User: An isoleucine on one target helix meets both a leucine and a phenylalanine of this minibinder. The target is a MarR family transcriptional regulator from Mycetocola reblochoni.

Target sequence: MMTRSSDSDAPANEAGLDAASALITASARFARQATRIAEPQRSVIAWRVLATLHRDGPQRVGDLAVRERISQPTMTGVVKRLTDDGLLARSADPDDGRASLVDVTAHGAAELGLFRRRSAGRLLPALGRLDAAERDTLLAATALLDRLADALGEPAPEPPRSAEPTRGGEQSTP

Starting binder: SRLRRLRRRYKRLIRRGRYDEALRVAIEVFGEEAVQFLQDLFNLQEEFNRAILNEFDAKIEREQ

How does the binder sit against that isoleucine?

Expert: Binder L41 and F42 flank it, at target position I45. A binder loop follows target P40 to V44, and the next binder helix reaches target S71, P73, T74 and R81. All structures and binding effects here are computed, with no experimental measurement behind them.

User: What about the binder replacements Q39R+F42Y+L44K? Q39 has no lasting contact, F42 rests on target I45, T74 and V78, and L44 lies along target P40, Q41 and R42.

Expert: Predicted binding is greatly reduced, with no reliable pose. A hydroxyl in a largely nonpolar patch or a lysine beside target R42 could be responsible. The starting binder remains the parent sequence.

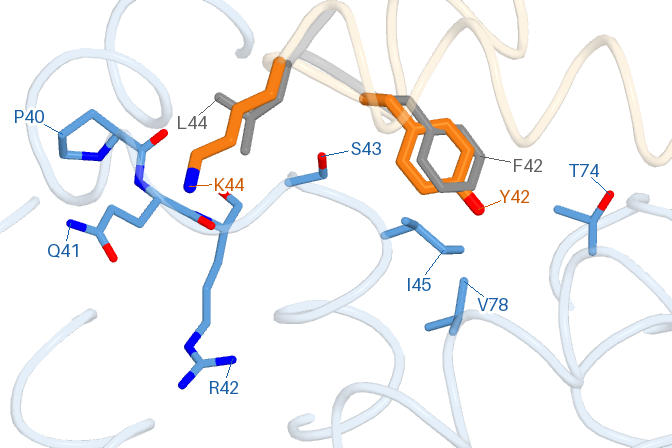
F42Y and L44K overlaid on the parent pose near target R42, I45 and V78, with old side chains gray, new ones orange and target residues blue. The close-ups each come from a single predicted structure, whose polar contacts are dashed; the description keeps to bonds found in a majority of the models.

User: And A51H+E55Q? A51 grazes target T74, while E55 hydrogen-bonds to target S71 and T74.

Expert: This design underperforms badly in silico and has no dependable placement. Histidine may crowd T74, or neutral glutamine may accept those hydrogen bonds less well.

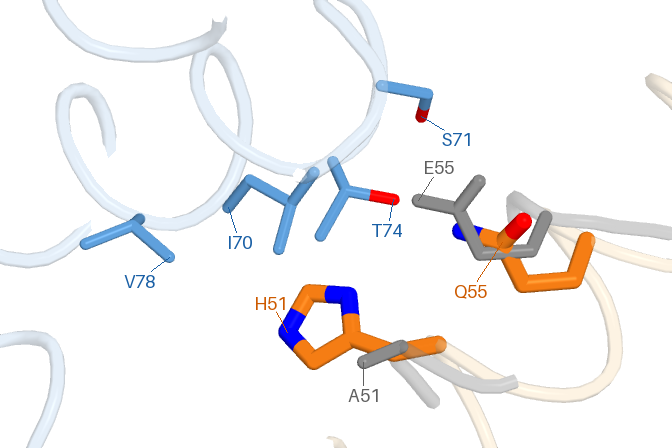
A51H and E55Q near target S71 and T74.

User: What does L44F do alone, where leucine meets target P40 to R42?

Expert: It brings a predicted gain and becomes the parent sequence. The ring lies against target Q41, R42 and S43, and binder R50 is no longer close to the similarly charged target R81. A broader nonpolar surface may suit this loop.

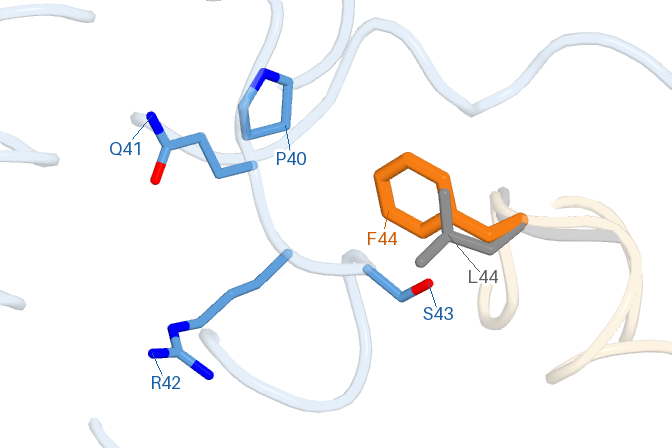
L44F beside target P40 to S43, with the old binder overlaid on the new pose.

User: How about N43D? N43 lies against target S43 and hydrogen-bonds to S43 and the V44 backbone.

Expert: It is expected to reduce affinity. Aspartate keeps those contacts and adds a salt bridge to target R36, but binder R50 returns to target R81. That repulsion, or the cost of stripping water from a carboxylate, may outweigh the bridge.

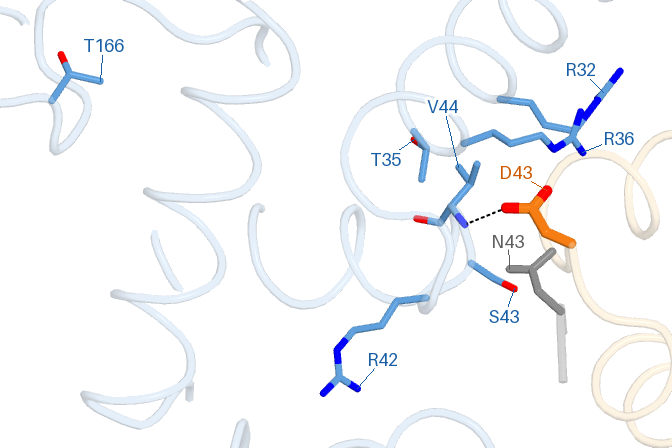
N43D near target R36, S43 and V44.

User: And A51E+N54S, with A51 brushing target T74 and N54 resting on P73 and T74?

Expert: The predicted loss is large, and the pose is uncertain. Glutamate may not fit, or serine may cover P73 too thinly.

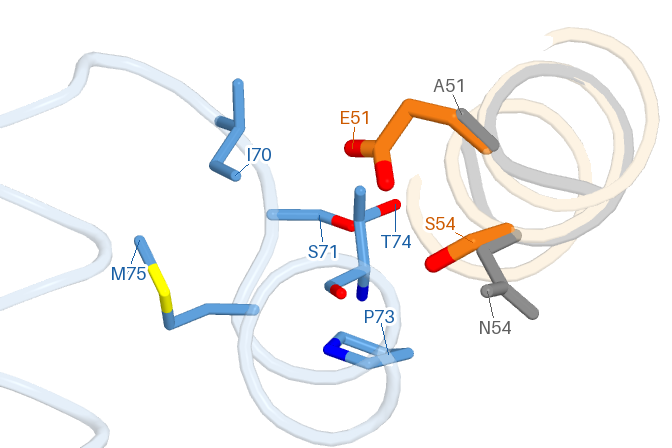
A51E and N54S overlaid on the parent pose near target P73 and T74.

User: In L23I+Q45K+A58I, only A58 starts with any contact, a faint one with target S71. What happens?

Expert: Predicted binding falls sharply, leaving no credible complex. A branched side chain at 58 might crowd the target, though the other replacements cannot be excluded.

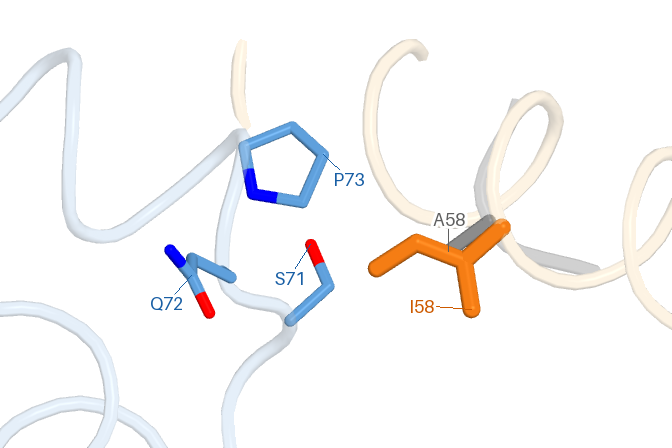
A58I overlaid on the parent pose near target S71 to P73.

User: What about D20P+L23Q+Q45D, none of whose original residues holds on to the target?

Expert: Predicted binding is essentially unchanged. The new residues also form no lasting contacts, which probably explains the tolerance. The parent sequence still carries only L44F.

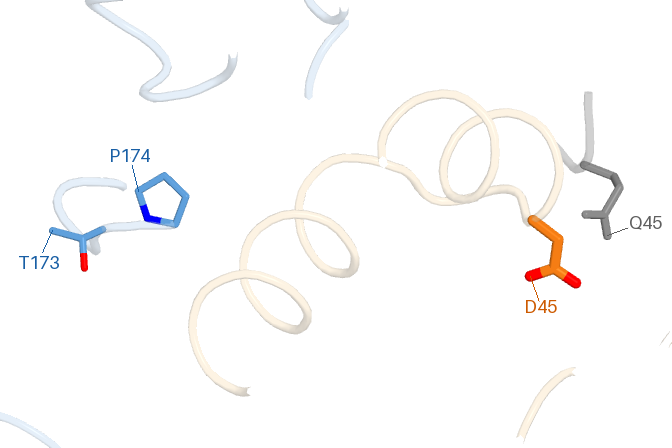
Q45D near target T173 and P174.

User: And Q39S+N43H? Q39 has no regular partner, and N43 bonds to target S43 and V44.

Expert: It underperforms in silico. H43 keeps target S43 but loses the V44 backbone bond, and binder E55 loses its hydrogen bonds to target S71. New contacts from binder F37 to target I70 and binder N54 to T74 apparently do not compensate. Histidine may shift the loop, although Q39S could contribute.

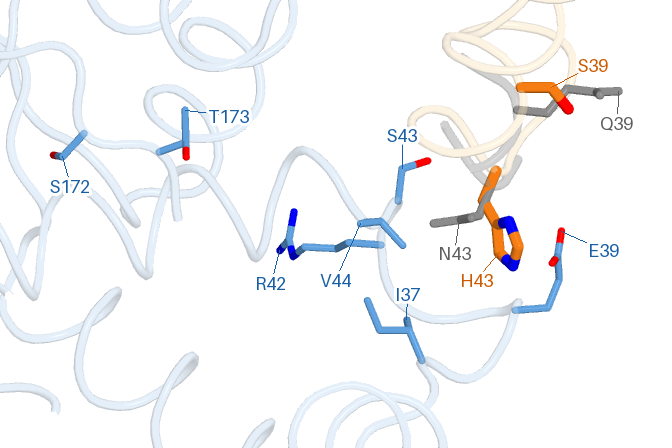
Q39S and N43H near target R42 to V44.

User: How does D20L+E55Y fare? D20 makes no sustained contact, while E55 bonds to target S71 and T74.

Expert: It is expected to reduce affinity greatly, and no clear pose emerges. Tyrosine probably cannot reproduce the carboxylate's hydrogen bonds, but its effect is not isolated.

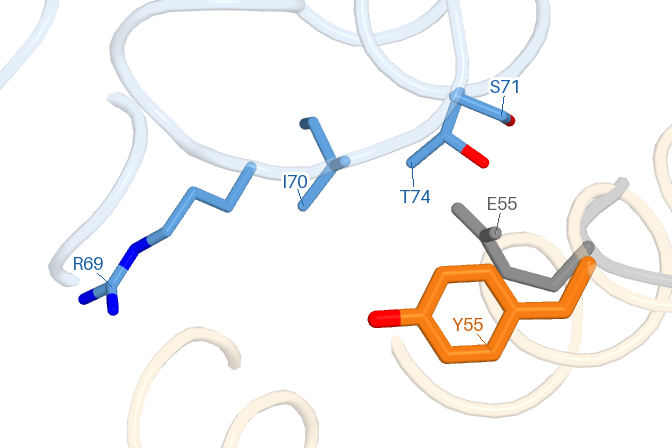
E55Y overlaid on the parent pose near target S71 and T74.

User: And R15D, on the first binder helix, where arginine has no stable target contact?

Expert: A large predicted loss follows, with no trustworthy pose. The contacts do not explain it; reversing the charge might disturb the binder's own fold.

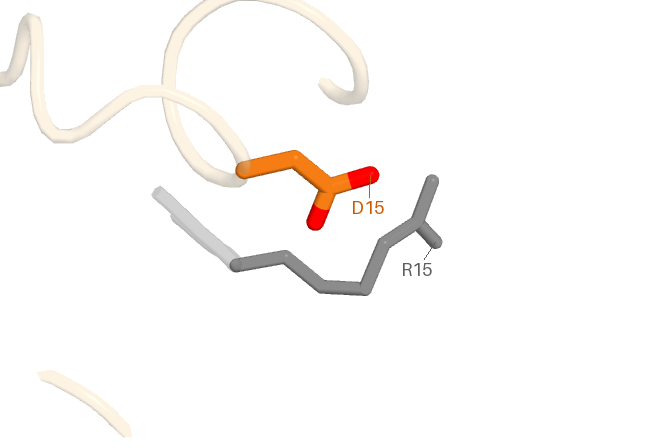
R15D, with no target residue close enough to draw.

User: What of Y19I+A51R+E55S? Y19 has no steady partner, A51 skims target T74, and E55 bonds to S71 and T74.

Expert: It heavily underperforms in silico, without a convincing placement. Arginine may be too large at 51 and serine too short at 55, while Y19I might affect folding.

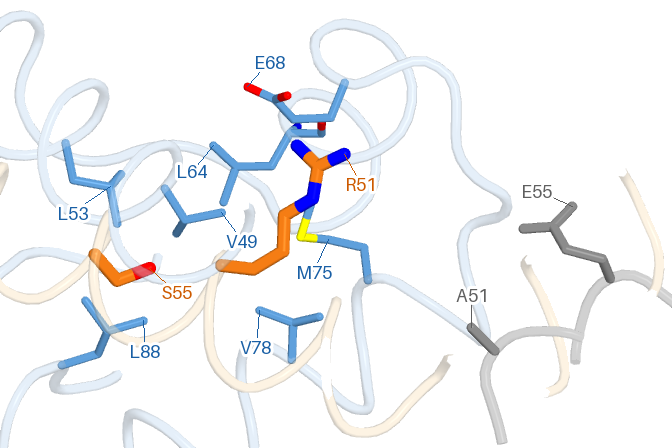
A51R and E55S overlaid on the parent pose, with target E68, M75 and V78 among the residues drawn.

User: And Q39R+F44L+Q45F? Of these, only F44 consistently touches the target, at Q41 to S43.

Expert: Predicted binding is much reduced and the pose unresolved. Leucine at 44 is compatible with the starting complex, so suspicion falls more on Q39R or Q45F, for reasons the contacts do not reveal.

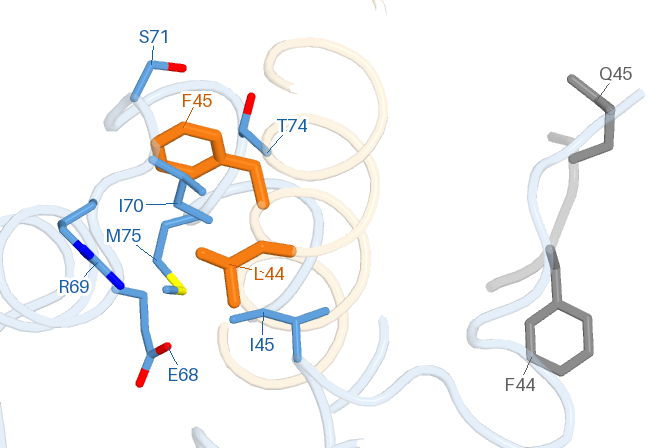
F44L and Q45F overlaid on the parent pose, with target I45, I70 and T74 among the residues drawn.

User: What about Q36H+F42V+A58T? Q36 has no lasting contact, F42 covers target I45, T74 and V78, and A58 grazes S71.

Expert: The predicted loss is severe, with no reliable complex. Valine may underfill the space F42 occupies, though the blame could be shared.

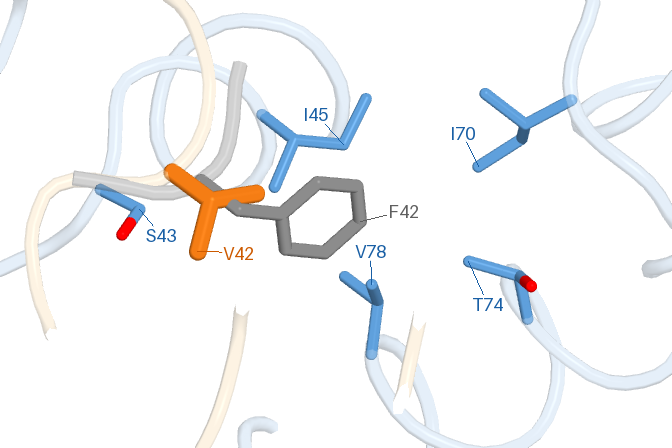
F42V overlaid on the parent pose near target I45, T74 and V78.

User: And I14V+N43P, where I14 has no steady partner and N43 bonds to target S43 and V44?

Expert: Predicted binding drops steeply, and the placement is uncertain. Proline lacks both the backbone NH and the side-chain amide, so it probably disrupts that pairing. I14V is not assessed separately.

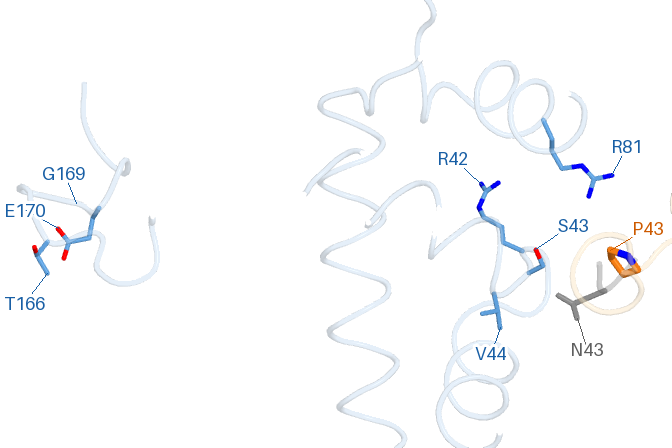
N43P near target R42 to V44.

User: What does F42I alone do at target I45, T74 and V78?

Expert: It is expected to reduce affinity sharply and yields no dependable pose. Being nonpolar is apparently not enough. Alongside the tyrosine and valine designs, this suggests that the patch suits a flat ring without a hydroxyl.

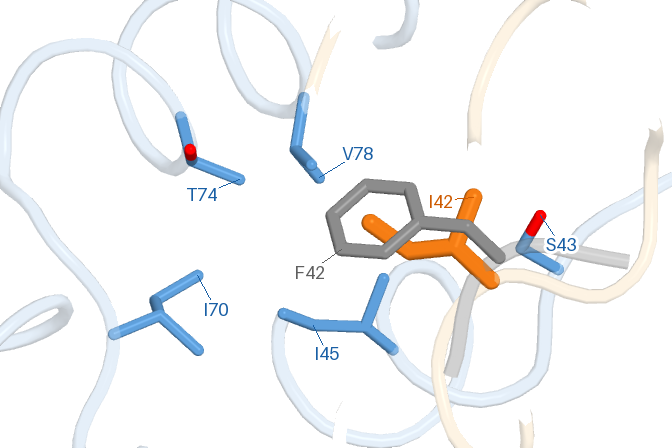
F42I near target I45, T74 and V78.

User: How about L41S+N54L? L41 rests on target I45 and pairs its backbone with V44 and I45, while N54 lies on P73 and T74.

Expert: This design outperforms the parent sequence in silico and takes its place. S41 keeps the backbone pairing and adds a hydrogen bond to target R48. L54 retains P73 and T74, and binder F37 now touches target E68. The added bond may help, but neither replacement can be credited alone.

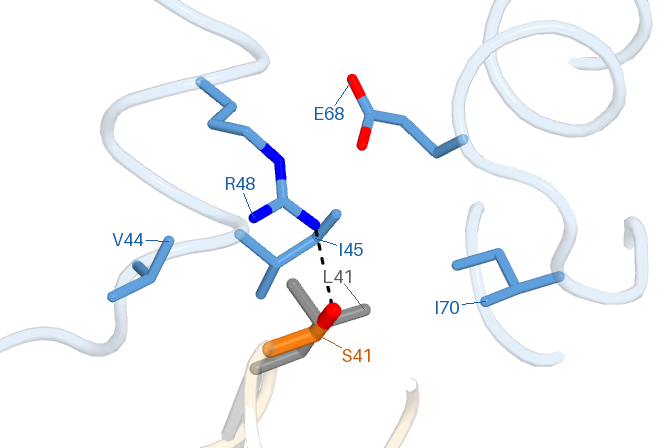
L41S near target V44, I45 and R48.

User: And F37H+F44I+L54N? F37 touches target E68, F44 now lies along P40 to R42, and L54 covers P73 and T74.

Expert: Predicted binding is improved, and these replacements are kept. H37 hydrogen-bonds to target R69 and the E68 backbone. I44 keeps the loop contacts and adds a backbone bond to target S43, while N54 still covers P73 and T74. Binder S41 gains contact with target I45, and binder E47 and A51 gain hydrogen bonds to target S43 and T74. The richer polar network plausibly helps, though individual contributions are unclear.

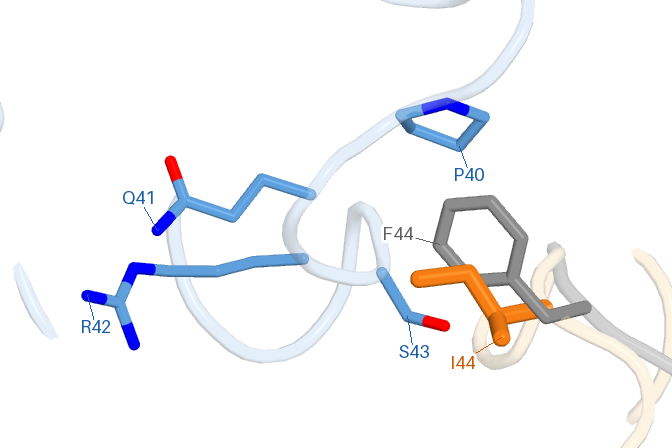
F44I beside target P40 to S43.

User: Which design is best overall, and what does this target want?

Expert: The best is F37H+L41S+L44I relative to the start, with a large predicted gain and a confidently modelled interface.

Final binder: SRLRRLRRRYKRLIRRGRYDEALRVAIEVFGEEAVQHLQDSFNIQEEFNRAILNEFDAKIEREQ

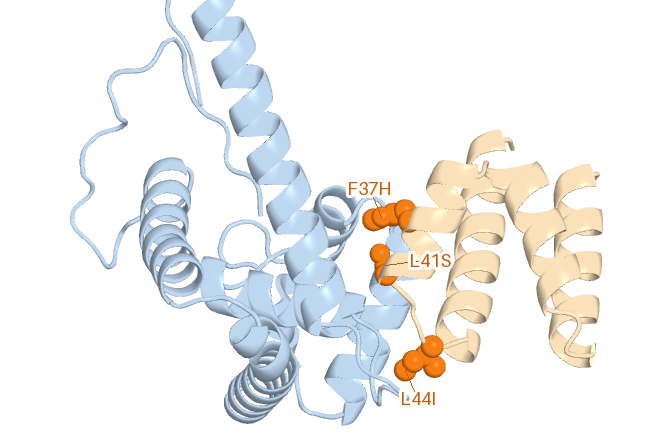
The final complex, with the target pale blue, the binder pale orange and side chains that differ from the start as orange spheres.

The predictions favor binder F42 against target I45, I70, T74 and V78, a neutral N43 bonding to target S43 and V44, and a sizeable nonpolar side chain at 44 along target P40 to R42. In combination with other replacements, they favor histidine at 37 near target E68 and R69, and serine at 41 reaching target R48 with its backbone pairing intact.

They also support keeping binder E47 for target R81, E55 for target S71 and T74, either asparagine or leucine at 54, and small residues at 51 and 58, although no single replacement isolates these preferences. They argue against exchanging F42 or N43, adding bulk at 51 or 58, and reversing the charge of binder R15, even though it lies away from the interface.